How does a nanobody grip a patch where greasy side chains lie among charges and exposed backbone? It has to cover the nonpolar surface without leaving polar groups stranded. The target here is a nucleotide-binding universal stress protein (UspA family) from Haloarchaeobius. All structures and binding changes below are computed, and none is confirmed by measurement.

Target sequence: MHVLVPIDGSEPSTRALAFGIDLAGRFDGELDVVHVGDPEVEVTEQLLEDAREQCGEAGVDATVDAVPEPTNESRLHYATKVGGRILELAEERGVDHIVMGSHGRSGVDEYVLGSAAKTVLDAQEYQVTVLP

Starting nanobody: QVQLQESGGGLVQAGGSLRLSCAASGSDFNILVMGWYRQAPGKEREQVAGIFNRGSPTYADSVKGRFTISRDNDTVYLQMNSLKPEDTAVYYCAALAVPLSGDPVLIDYWGQGTQVTVSS

Structure prediction before any mutation:
């Protein structure tokens, strides 16, 4: 059993990480924690280190890494491309379940599902738990 | 509440096979994971296998290649082949569920257990 948790430092993604750690730990499952963002910036490094610490404290053996943002020229499709990147990672890593926040750092409307989560759900390729 | 009902246990000779089943019933929950645990006399309860509704199952090392878990919605099965005396235990169905409404909290549910006895 293999769980993927995308993170971006938002409160929904932090709750998604806690949920994903709990879920993976109960059945000795594999956990992948991923940030879609520039892997070479200090903010990304701190986000990944915080996630590794949480996994270690829970005794969950996890892969925690960052992958680059999509390199498309259109900003209008950025959040949709983050969702597409998550789906690519899930396929590449043989993921069975995705646990994600309902919106990211730029999404402020608690009643609206963010574009990345909407993209992942609309694909209907994976079972997803979404945390508001 | 989720209720779990196991069936299929019994007595079998070493090298034989058994198939356990477990049906979940209840409302207002989404069952994420179903699986099997076992407890032999004088030992701790241990994980045998687990599965989401879709995807790759997880197995304990001691049963890999001999046991197969499968799931159809809220019913889970354990096909046990090449049984050994050390497989003798009470087998418990387990489910991890989350409420359909309110705060998303993982809740464990357990069956009453079914006895599997493997004679040498």
């Amino acid at each position: 059993m293999h769980v993927l948790v995308p993170i971006d430092g938002s409160e929904p993604s932090t709750r998604a990480l806690a949920f994903g750690i709990d879920l993976a730990g109960r059945f000795d499952g594999e956990l992948d924690v991923v940030h879609v963002g520039d892997p070479e910036v200090e903010v990304t490094e701190q986000l990944l280190e915080d996630a590794r610490e949480q996994c270690g404290e829970a005794g969950v053996d996890a892969t925690v890494d960052a992958v680059p943002e999509p390199t498309n020229e259109s900003r209008l499709h950025y959040a949709t491309k983050v969702g597409g990147r998550i789906l690519e990672l899930a396929e590449e890593r043989g993921v069975d379940h995705i646990v994600m926040g309902s919106h990211g750092r730029s999404g402020v409307d608690e009643y609206v599902l963010g574009s990345a989560a909407k993209t992942v759900l609309d694909a209907q390729e994976y079972q997803v738990t979404v945390l508001p | 509440q989720v209720q779990l009902q196991e069936s299929g246990g019994g007595l079998v000779q070493a090298g034989g096979s058994l198939r356990l089943s477990c049906a979940a019933s209840g409302s207002d929950f989404n069952i994420l994971v179903m699986g099997w645990y076992r407890q032999a006399p004088g030992k701790e309860r241990e994980q045998v296998a687990g599965i989401f509704n879709r995807g790759s199952p997880t197995y304990a090392d001691s049963v890999k290649g001999r046991f197969t878990i499968s799931r159809d919605n809220d019913t889970v099965y354990l096909q046990m082949n090449s049984l050994k005396p050390e497989d003798t235990a009470v087998y418990y169905c387990a489910a991890l569920a989350v409420p359909l409404s309110g705060d998303p909290v993982l809740i464990d549910y357990w069956g009453q257990g079914t006895q599997v006895t493997v004679s040498s």

Numbering runs sequentially along each chain, with no antibody scheme. The site spans a target helix bearing Phe19, Leu23, Arg26 and Phe27, plus nearby strands and loops. Each variant is built on, and compared with, the incumbent, the best design so far.

## Variant 1

Can you tell me whether T58R + L96T affects binding?

Result: It seems to: predicted binding improves, and this becomes the incumbent. In CDR2, Thr58 hydrogen-bonds to the target's Met1 backbone. Arg58 instead packs against target Met1 and Phe27, bonds to the Asp28 backbone and forms a salt bridge with Glu30. In CDR3, the smaller Thr96 keeps target Arg26 but loses Phe27. Arginine's reach into an acidic loop plausibly helps, though neither substitution is tested alone.

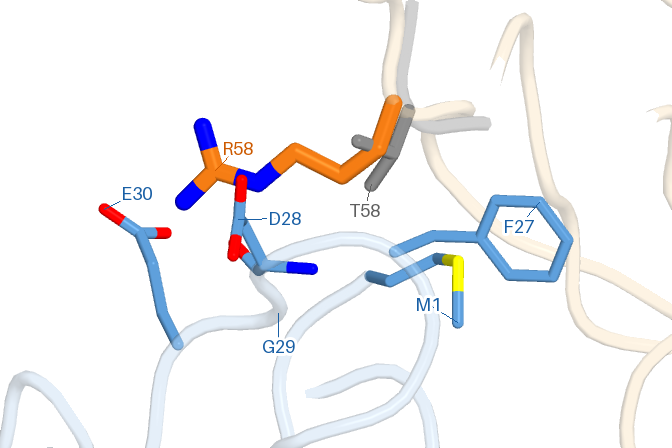
T58R beside target Met1, Phe27, Asp28 and Glu30, with the old side chain gray, the new one orange and target residues blue. The close-ups each come from a single predicted structure, whose polar contacts are dashed; the text goes by what most predictions agree on, which may be fewer bonds.

## Variant 2

May I ask whether I51M + V105M is bad news?

Result: Yes, binding is predicted to weaken. Before and after, CDR2 position 51 only grazes target Met1, and CDR3 position 105 only grazes Phe19. The binder's framework residues Tyr37 and Gln47 lose target Phe27, so the cost may be indirect.

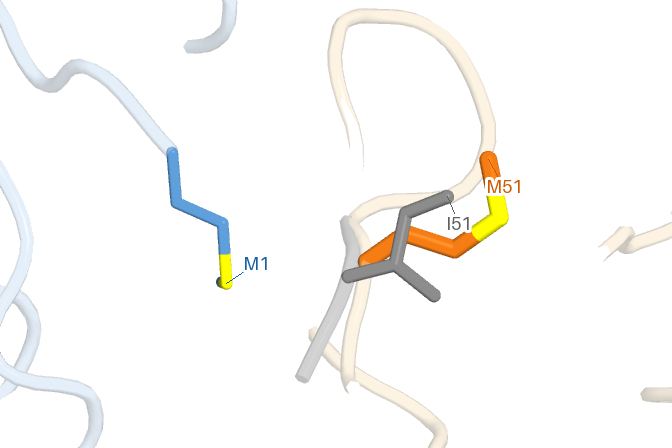
I51M near target Met1.

## Variant 3

Does G55Y + T96I reduce binding?

Result: Yes, sharply, by prediction. Binder Gly55 lies at the edge of target Asp96, and binder Thr96 rests on Arg26. The variant has no reliable pose to inspect, but tyrosine may not fit a loop shaped around glycine.

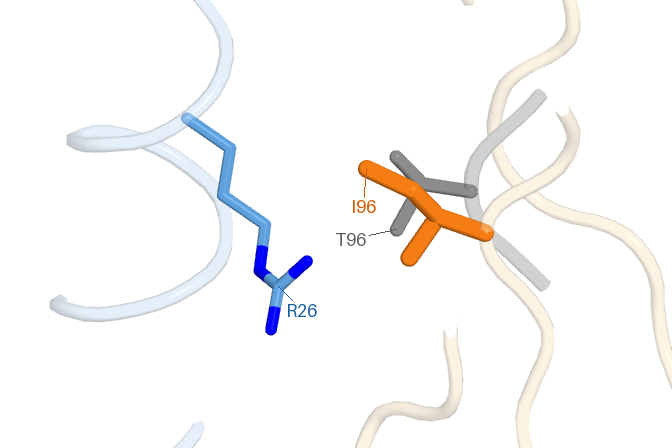
T96I beside target Arg26.

## Variant 4

Does V33I + G50K + N53D + L106F change how the nanobody binds?

Result: It seems to: computed binding falls steeply, and no dependable pose emerges. Binder Val33 and Gly50 face target Met1 and Phe27, Asn53 skirts Gln127, and Leu106 nestles against the helix. Extra bulk or buried charge could be responsible, but the four effects are inseparable.

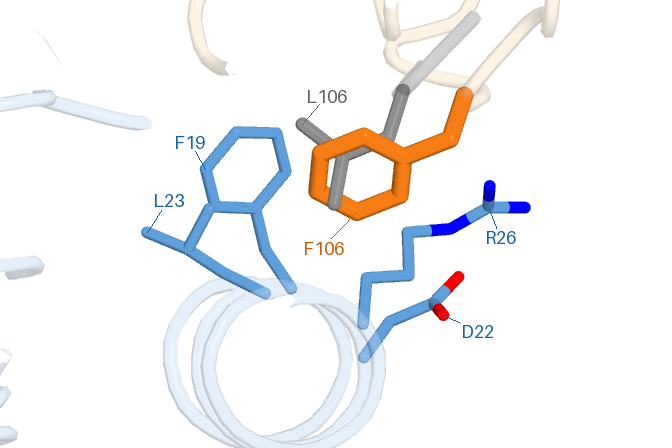
L106F among target Phe19, Asp22, Leu23 and Arg26.

## Variant 5

Is G35Q + G50A + F52V + R58N bad news for binding?

Result: Yes, very bad news in the model, and the pose shifts. Binder Phe52 fills a mostly nonpolar nook of target Met1, Val3, Leu23, Asp96 and His97; valine reaches only Met1 and Asp96. Binder Ala50 and Asn58 make no stable contact, while Gln35, like the glycine it replaces, just brushes target Phe27. Lost packing probably contributes.

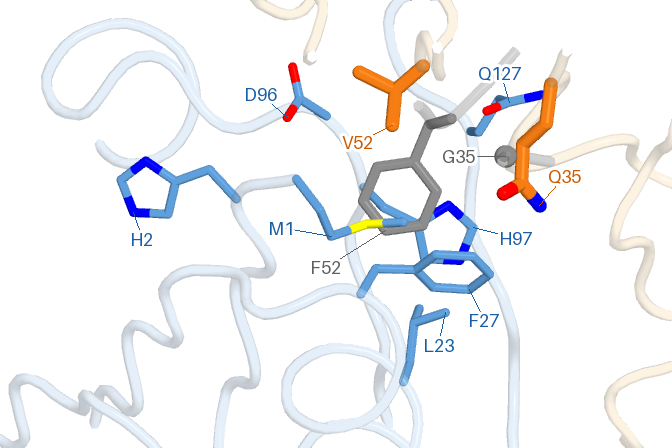
F52V and G35Q near target Met1, Leu23, Phe27, Asp96 and His97.

## Variant 6

Does G35D + G55N weaken binding?

Result: Yes, the predicted loss is large. The binder's glycines lightly touch target Phe27 and Asp96, respectively, and neither replacement holds a contact. Binder Val33 also loses target Met1, and Tyr37 loses Phe27. These positions may lack room for side chains.

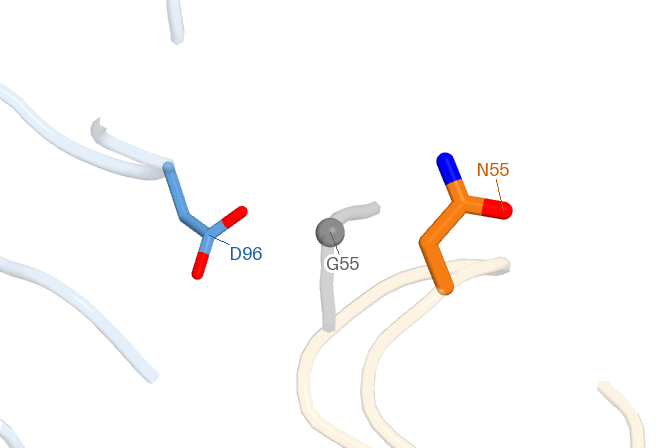
G55N near target Asp96.

## Variant 7

Can you tell me whether S56Q + R58P + L106M + D108L matters?

Result: It seems to: modelled binding is far weaker, with no trustworthy pose. In the incumbent, Ser56 pairs backbone to backbone with target Met1, and Asp108 forms a salt bridge with Arg26. Proline could distort the neighboring backbone and leucine cannot pair with a charge, but the altered contacts at binder 58 and 106 are suspects too.

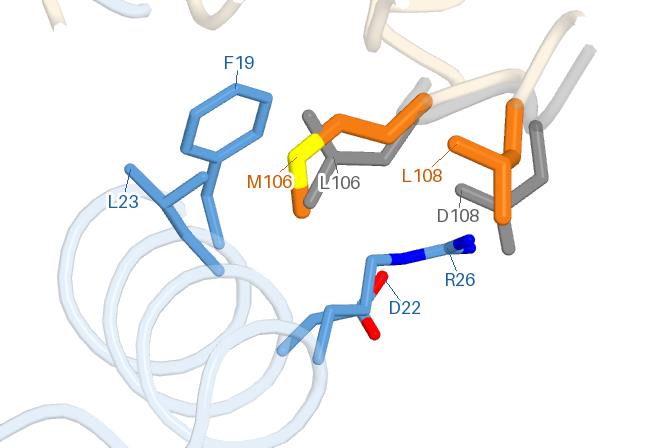
L106M and D108L beside target Phe19, Asp22, Leu23 and Arg26.

## Variant 8

Would F52Y + V105R be bad news?

Result: Yes, predicted binding drops heavily and the pose becomes uncertain. Tyrosine adds a hydroxyl to the binder ring lodged by target Val3 and Leu23, where it may find no partner. Binder Arg105 brings charge to a position bordering target Phe19, another possible cost.

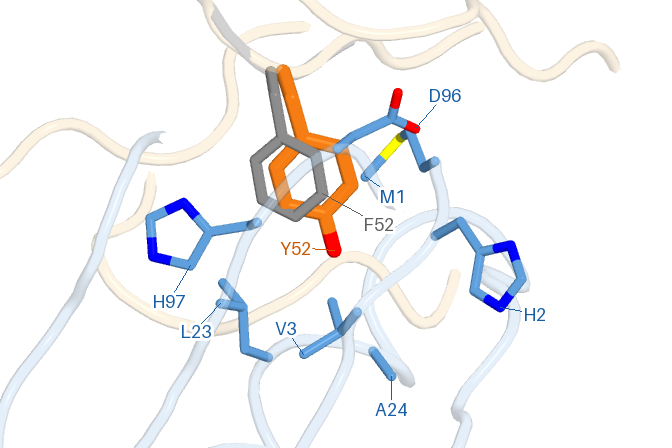
F52Y laid onto the earlier pose, among target Met1, Val3, Leu23, Asp96 and His97.

## Variant 9

Does F52R + R58Q reduce binding?

Result: Yes, greatly, in the prediction, and no convincing pose remains. Although target Asp96 is nearby, arginine is probably a poor stand-in for binder Phe52 against Val3 and Leu23. Binder Gln58 also lacks the charge that pairs with target Glu30.

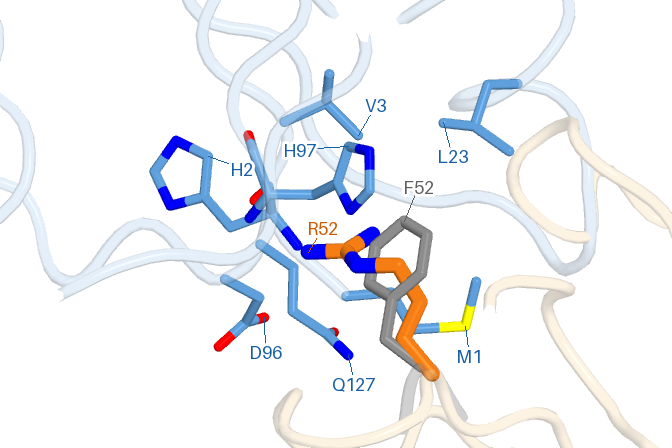
F52R laid onto the earlier pose, among target Met1, Val3, Leu23, Asp96 and His97.

## Variant 10

Does G50V + F52L affect binding?

Result: It seems to: binding is expected to be much weaker. Binder Val50 now packs against target Phe27, but Leu52 misses Val3, Leu23 and His97. This echoes valine at 52 and suggests that greasiness without the ring's shape is insufficient, although position 50 changes in both cases.

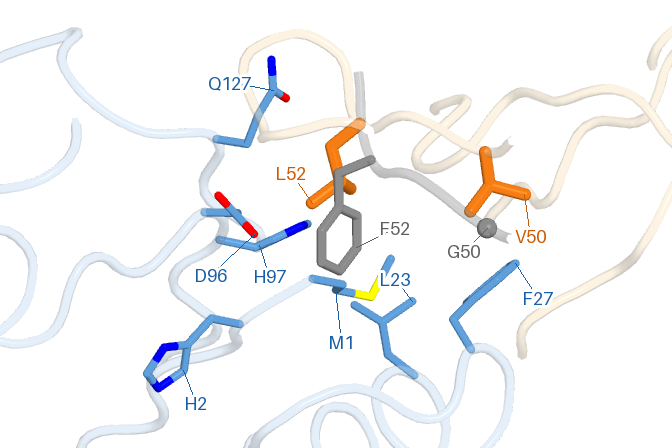
F52L and G50V near target Met1, Leu23, Phe27, Asp96 and His97.

## Variant 11

May I ask whether L32V + R58K is bad news?

Result: Yes, the computed setback is large. In CDR1, shortening Leu32 keeps target Leu23 but trades Phe19 for His97. Binder Lys58 bonds to the target's Phe27 and Asp28 backbone without the Glu30 salt bridge. Framework contacts with target Phe27 also go, so poorer coverage of both rings may explain the loss.

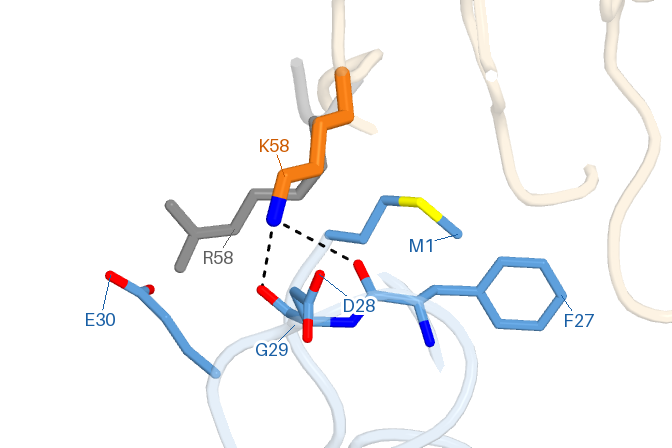
R58K beside target Met1, Phe27, Asp28 and Glu30.

## Variant 12

Does R58Y + L106E lower binding?

Result: Yes, predicted binding is far lower, without a credible pose. Binder Leu106 covers target Phe19, Asp22, Leu23 and Arg26. Glutamate there would probably bury charge beside another acid, while binder Tyr58 gives up arginine's salt bridge.

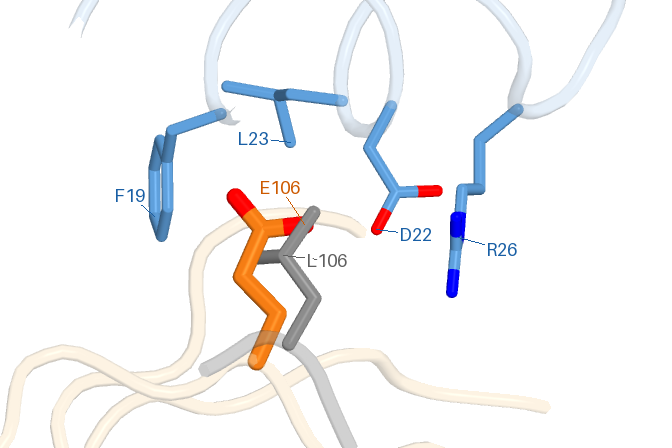
L106E laid onto the earlier pose, among target Phe19, Asp22, Leu23 and Arg26.

## Variant 13

Can you tell me whether N30R + R58S affects binding?

Result: It seems to: modelled binding improves, giving a new incumbent. In CDR1, Asn30 has no lasting contact, whereas the longer Arg30 hydrogen-bonds to target Gln127, Thr129 and the Val128 backbone. Binder Ser58 still packs against target Met1 and Phe27 and bonds to the Phe27 backbone. The Glu30 salt bridge is evidently dispensable here, perhaps offset by the new bonds.

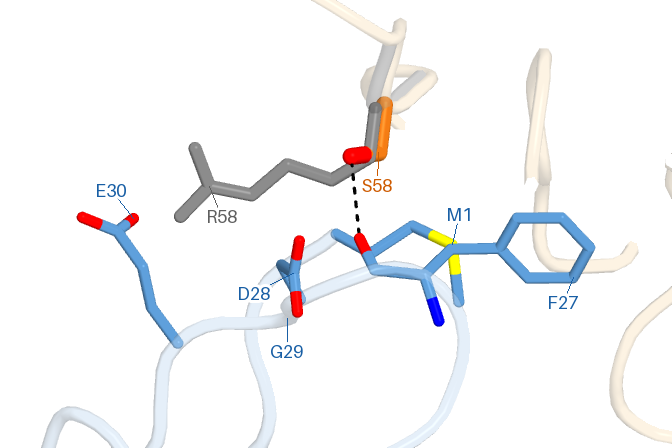
R58S beside target Met1, Phe27, Asp28 and Glu30.

## Variant 14

Is T96L + P104V bad news?

Result: No, it is neither good nor bad by prediction, and the incumbent stays. Binder Leu96 regains target Phe27, and Val104 in CDR3 adds Phe19 to proline's contact with Leu131. The added packing brings no clear gain, and the contacts do not show why.

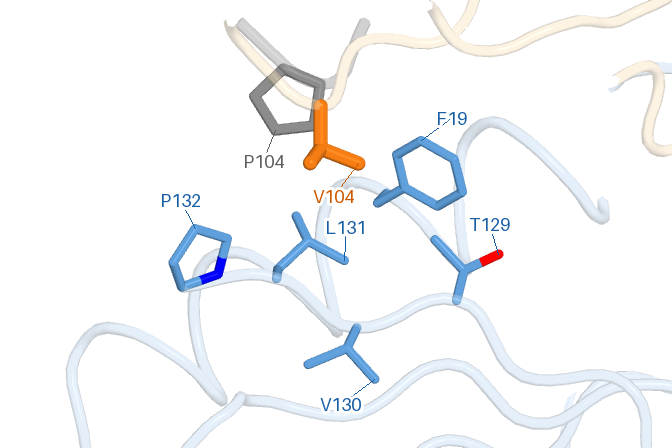
P104V near target Phe19, Thr129 and Leu131.

## Variant 15

Does P104V + D108A reduce binding?

Result: Yes, severely, in the model, leaving no reliable pose. Binder Val104, facing target Leu131, is tolerated in the previous variant. Suspicion therefore falls on Ala108, which offers target Arg26 neither a charge nor a side-chain hydrogen bond.

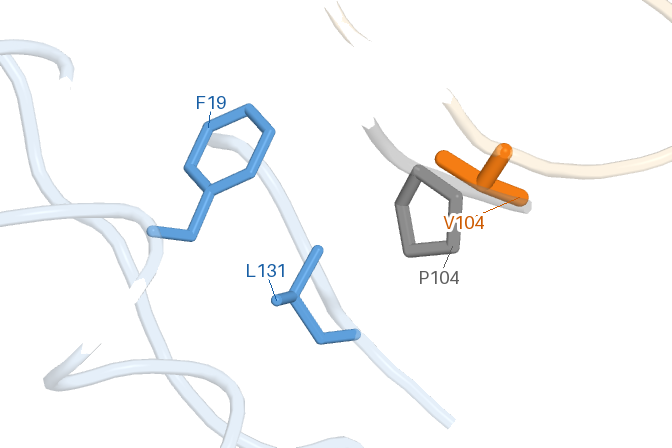
P104V laid onto the earlier pose, beside target Phe19 and Leu131.

## Variant 16

Does R54G + T96L + P104V + D108T change binding?

Result: It seems to: predicted binding strengthens, and this becomes the incumbent. Binder Leu96 and Val104 again add packing on target Phe27 and Phe19. Since that pair alone is neutral, the gain appears to need R54G, D108T or both. Gly54 sheds arginine's faint contact with target Asp96 and Gln127. Thr108 replaces the salt bridge to target Arg26 with a hydrogen bond, suggesting that an uncharged polar partner suffices.

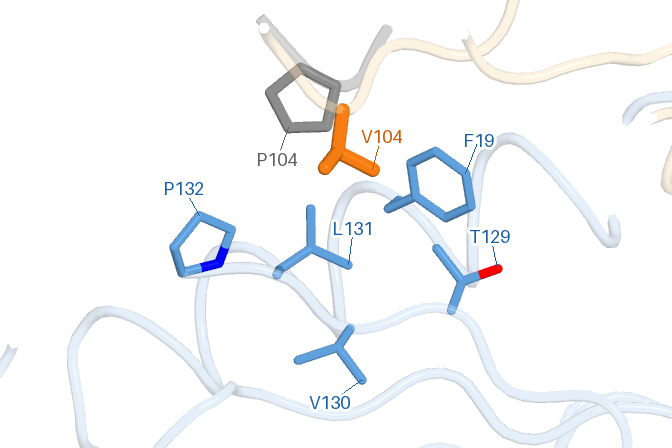
P104V beside target Phe19, Thr129 and Leu131.

## Variant 17

May I ask whether A94W + V98M is bad news?

Result: Yes, computed binding weakens. In CDR3, Trp94 packs against target Phe27, which alanine scarcely reaches, and Met98 adds Thr129 to valine's contact with Phe19. However, binder Tyr37 and Gln47 lose their packing on Phe27, and Tyr37 its bond to the target's Arg26 backbone. The bulky tryptophan may displace them.

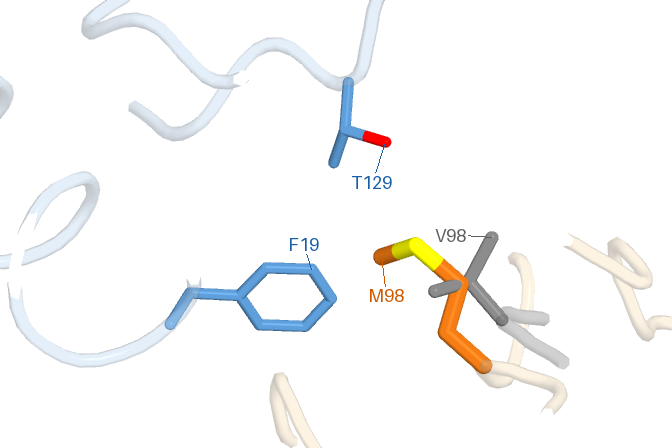
V98M beside target Phe19 and Thr129.

## What does this target want?

Variant 16 is the best overall, with a confidently modelled interface and predicted binding far above the start. It carries N30R + R54G + T58S + P104V + D108T, with position 96 back to leucine.

Final nanobody: QVQLQESGGGLVQAGGSLRLSCAASGSDFRILVMGWYRQAPGKEREQVAGIFNGGSPSYADSVKGRFTISRDNDTVYLQMNSLKPEDTAVYYCAALAVPLSGDVVLITYWGQGTQVTVSS

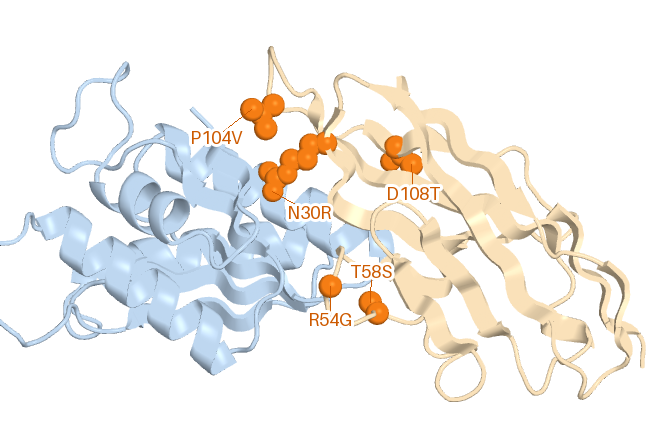
The final complex, with the target pale blue, the binder pale orange and side chains that differ from the start as orange spheres.

The predictions favor a fitted nonpolar core. Binder Phe52 fills the nook by target Met1, Val3 and Leu23. Binder Leu32, Val98, Val104 and Leu106 cover target Phe19, while Val33, Tyr37, Gln47 and Leu96 surround Phe27.

At the rim, they favor hydrogen bonds, with no salt bridge required. Binder Arg30 reaches the target's Val128 backbone, Ser56 pairs with the Met1 backbone, Ser58 bonds to the Phe27 and Asp28 backbone, and Thr108 meets Arg26.

They disfavor replacing binder Phe52 or Leu106, adding side chains at Gly35, Gly50 or Gly55, making position 108 nonpolar, and crowding the framework away from target Phe27. Each warning rests on substitutions made in combination, so it marks a likely risk rather than an isolated cause.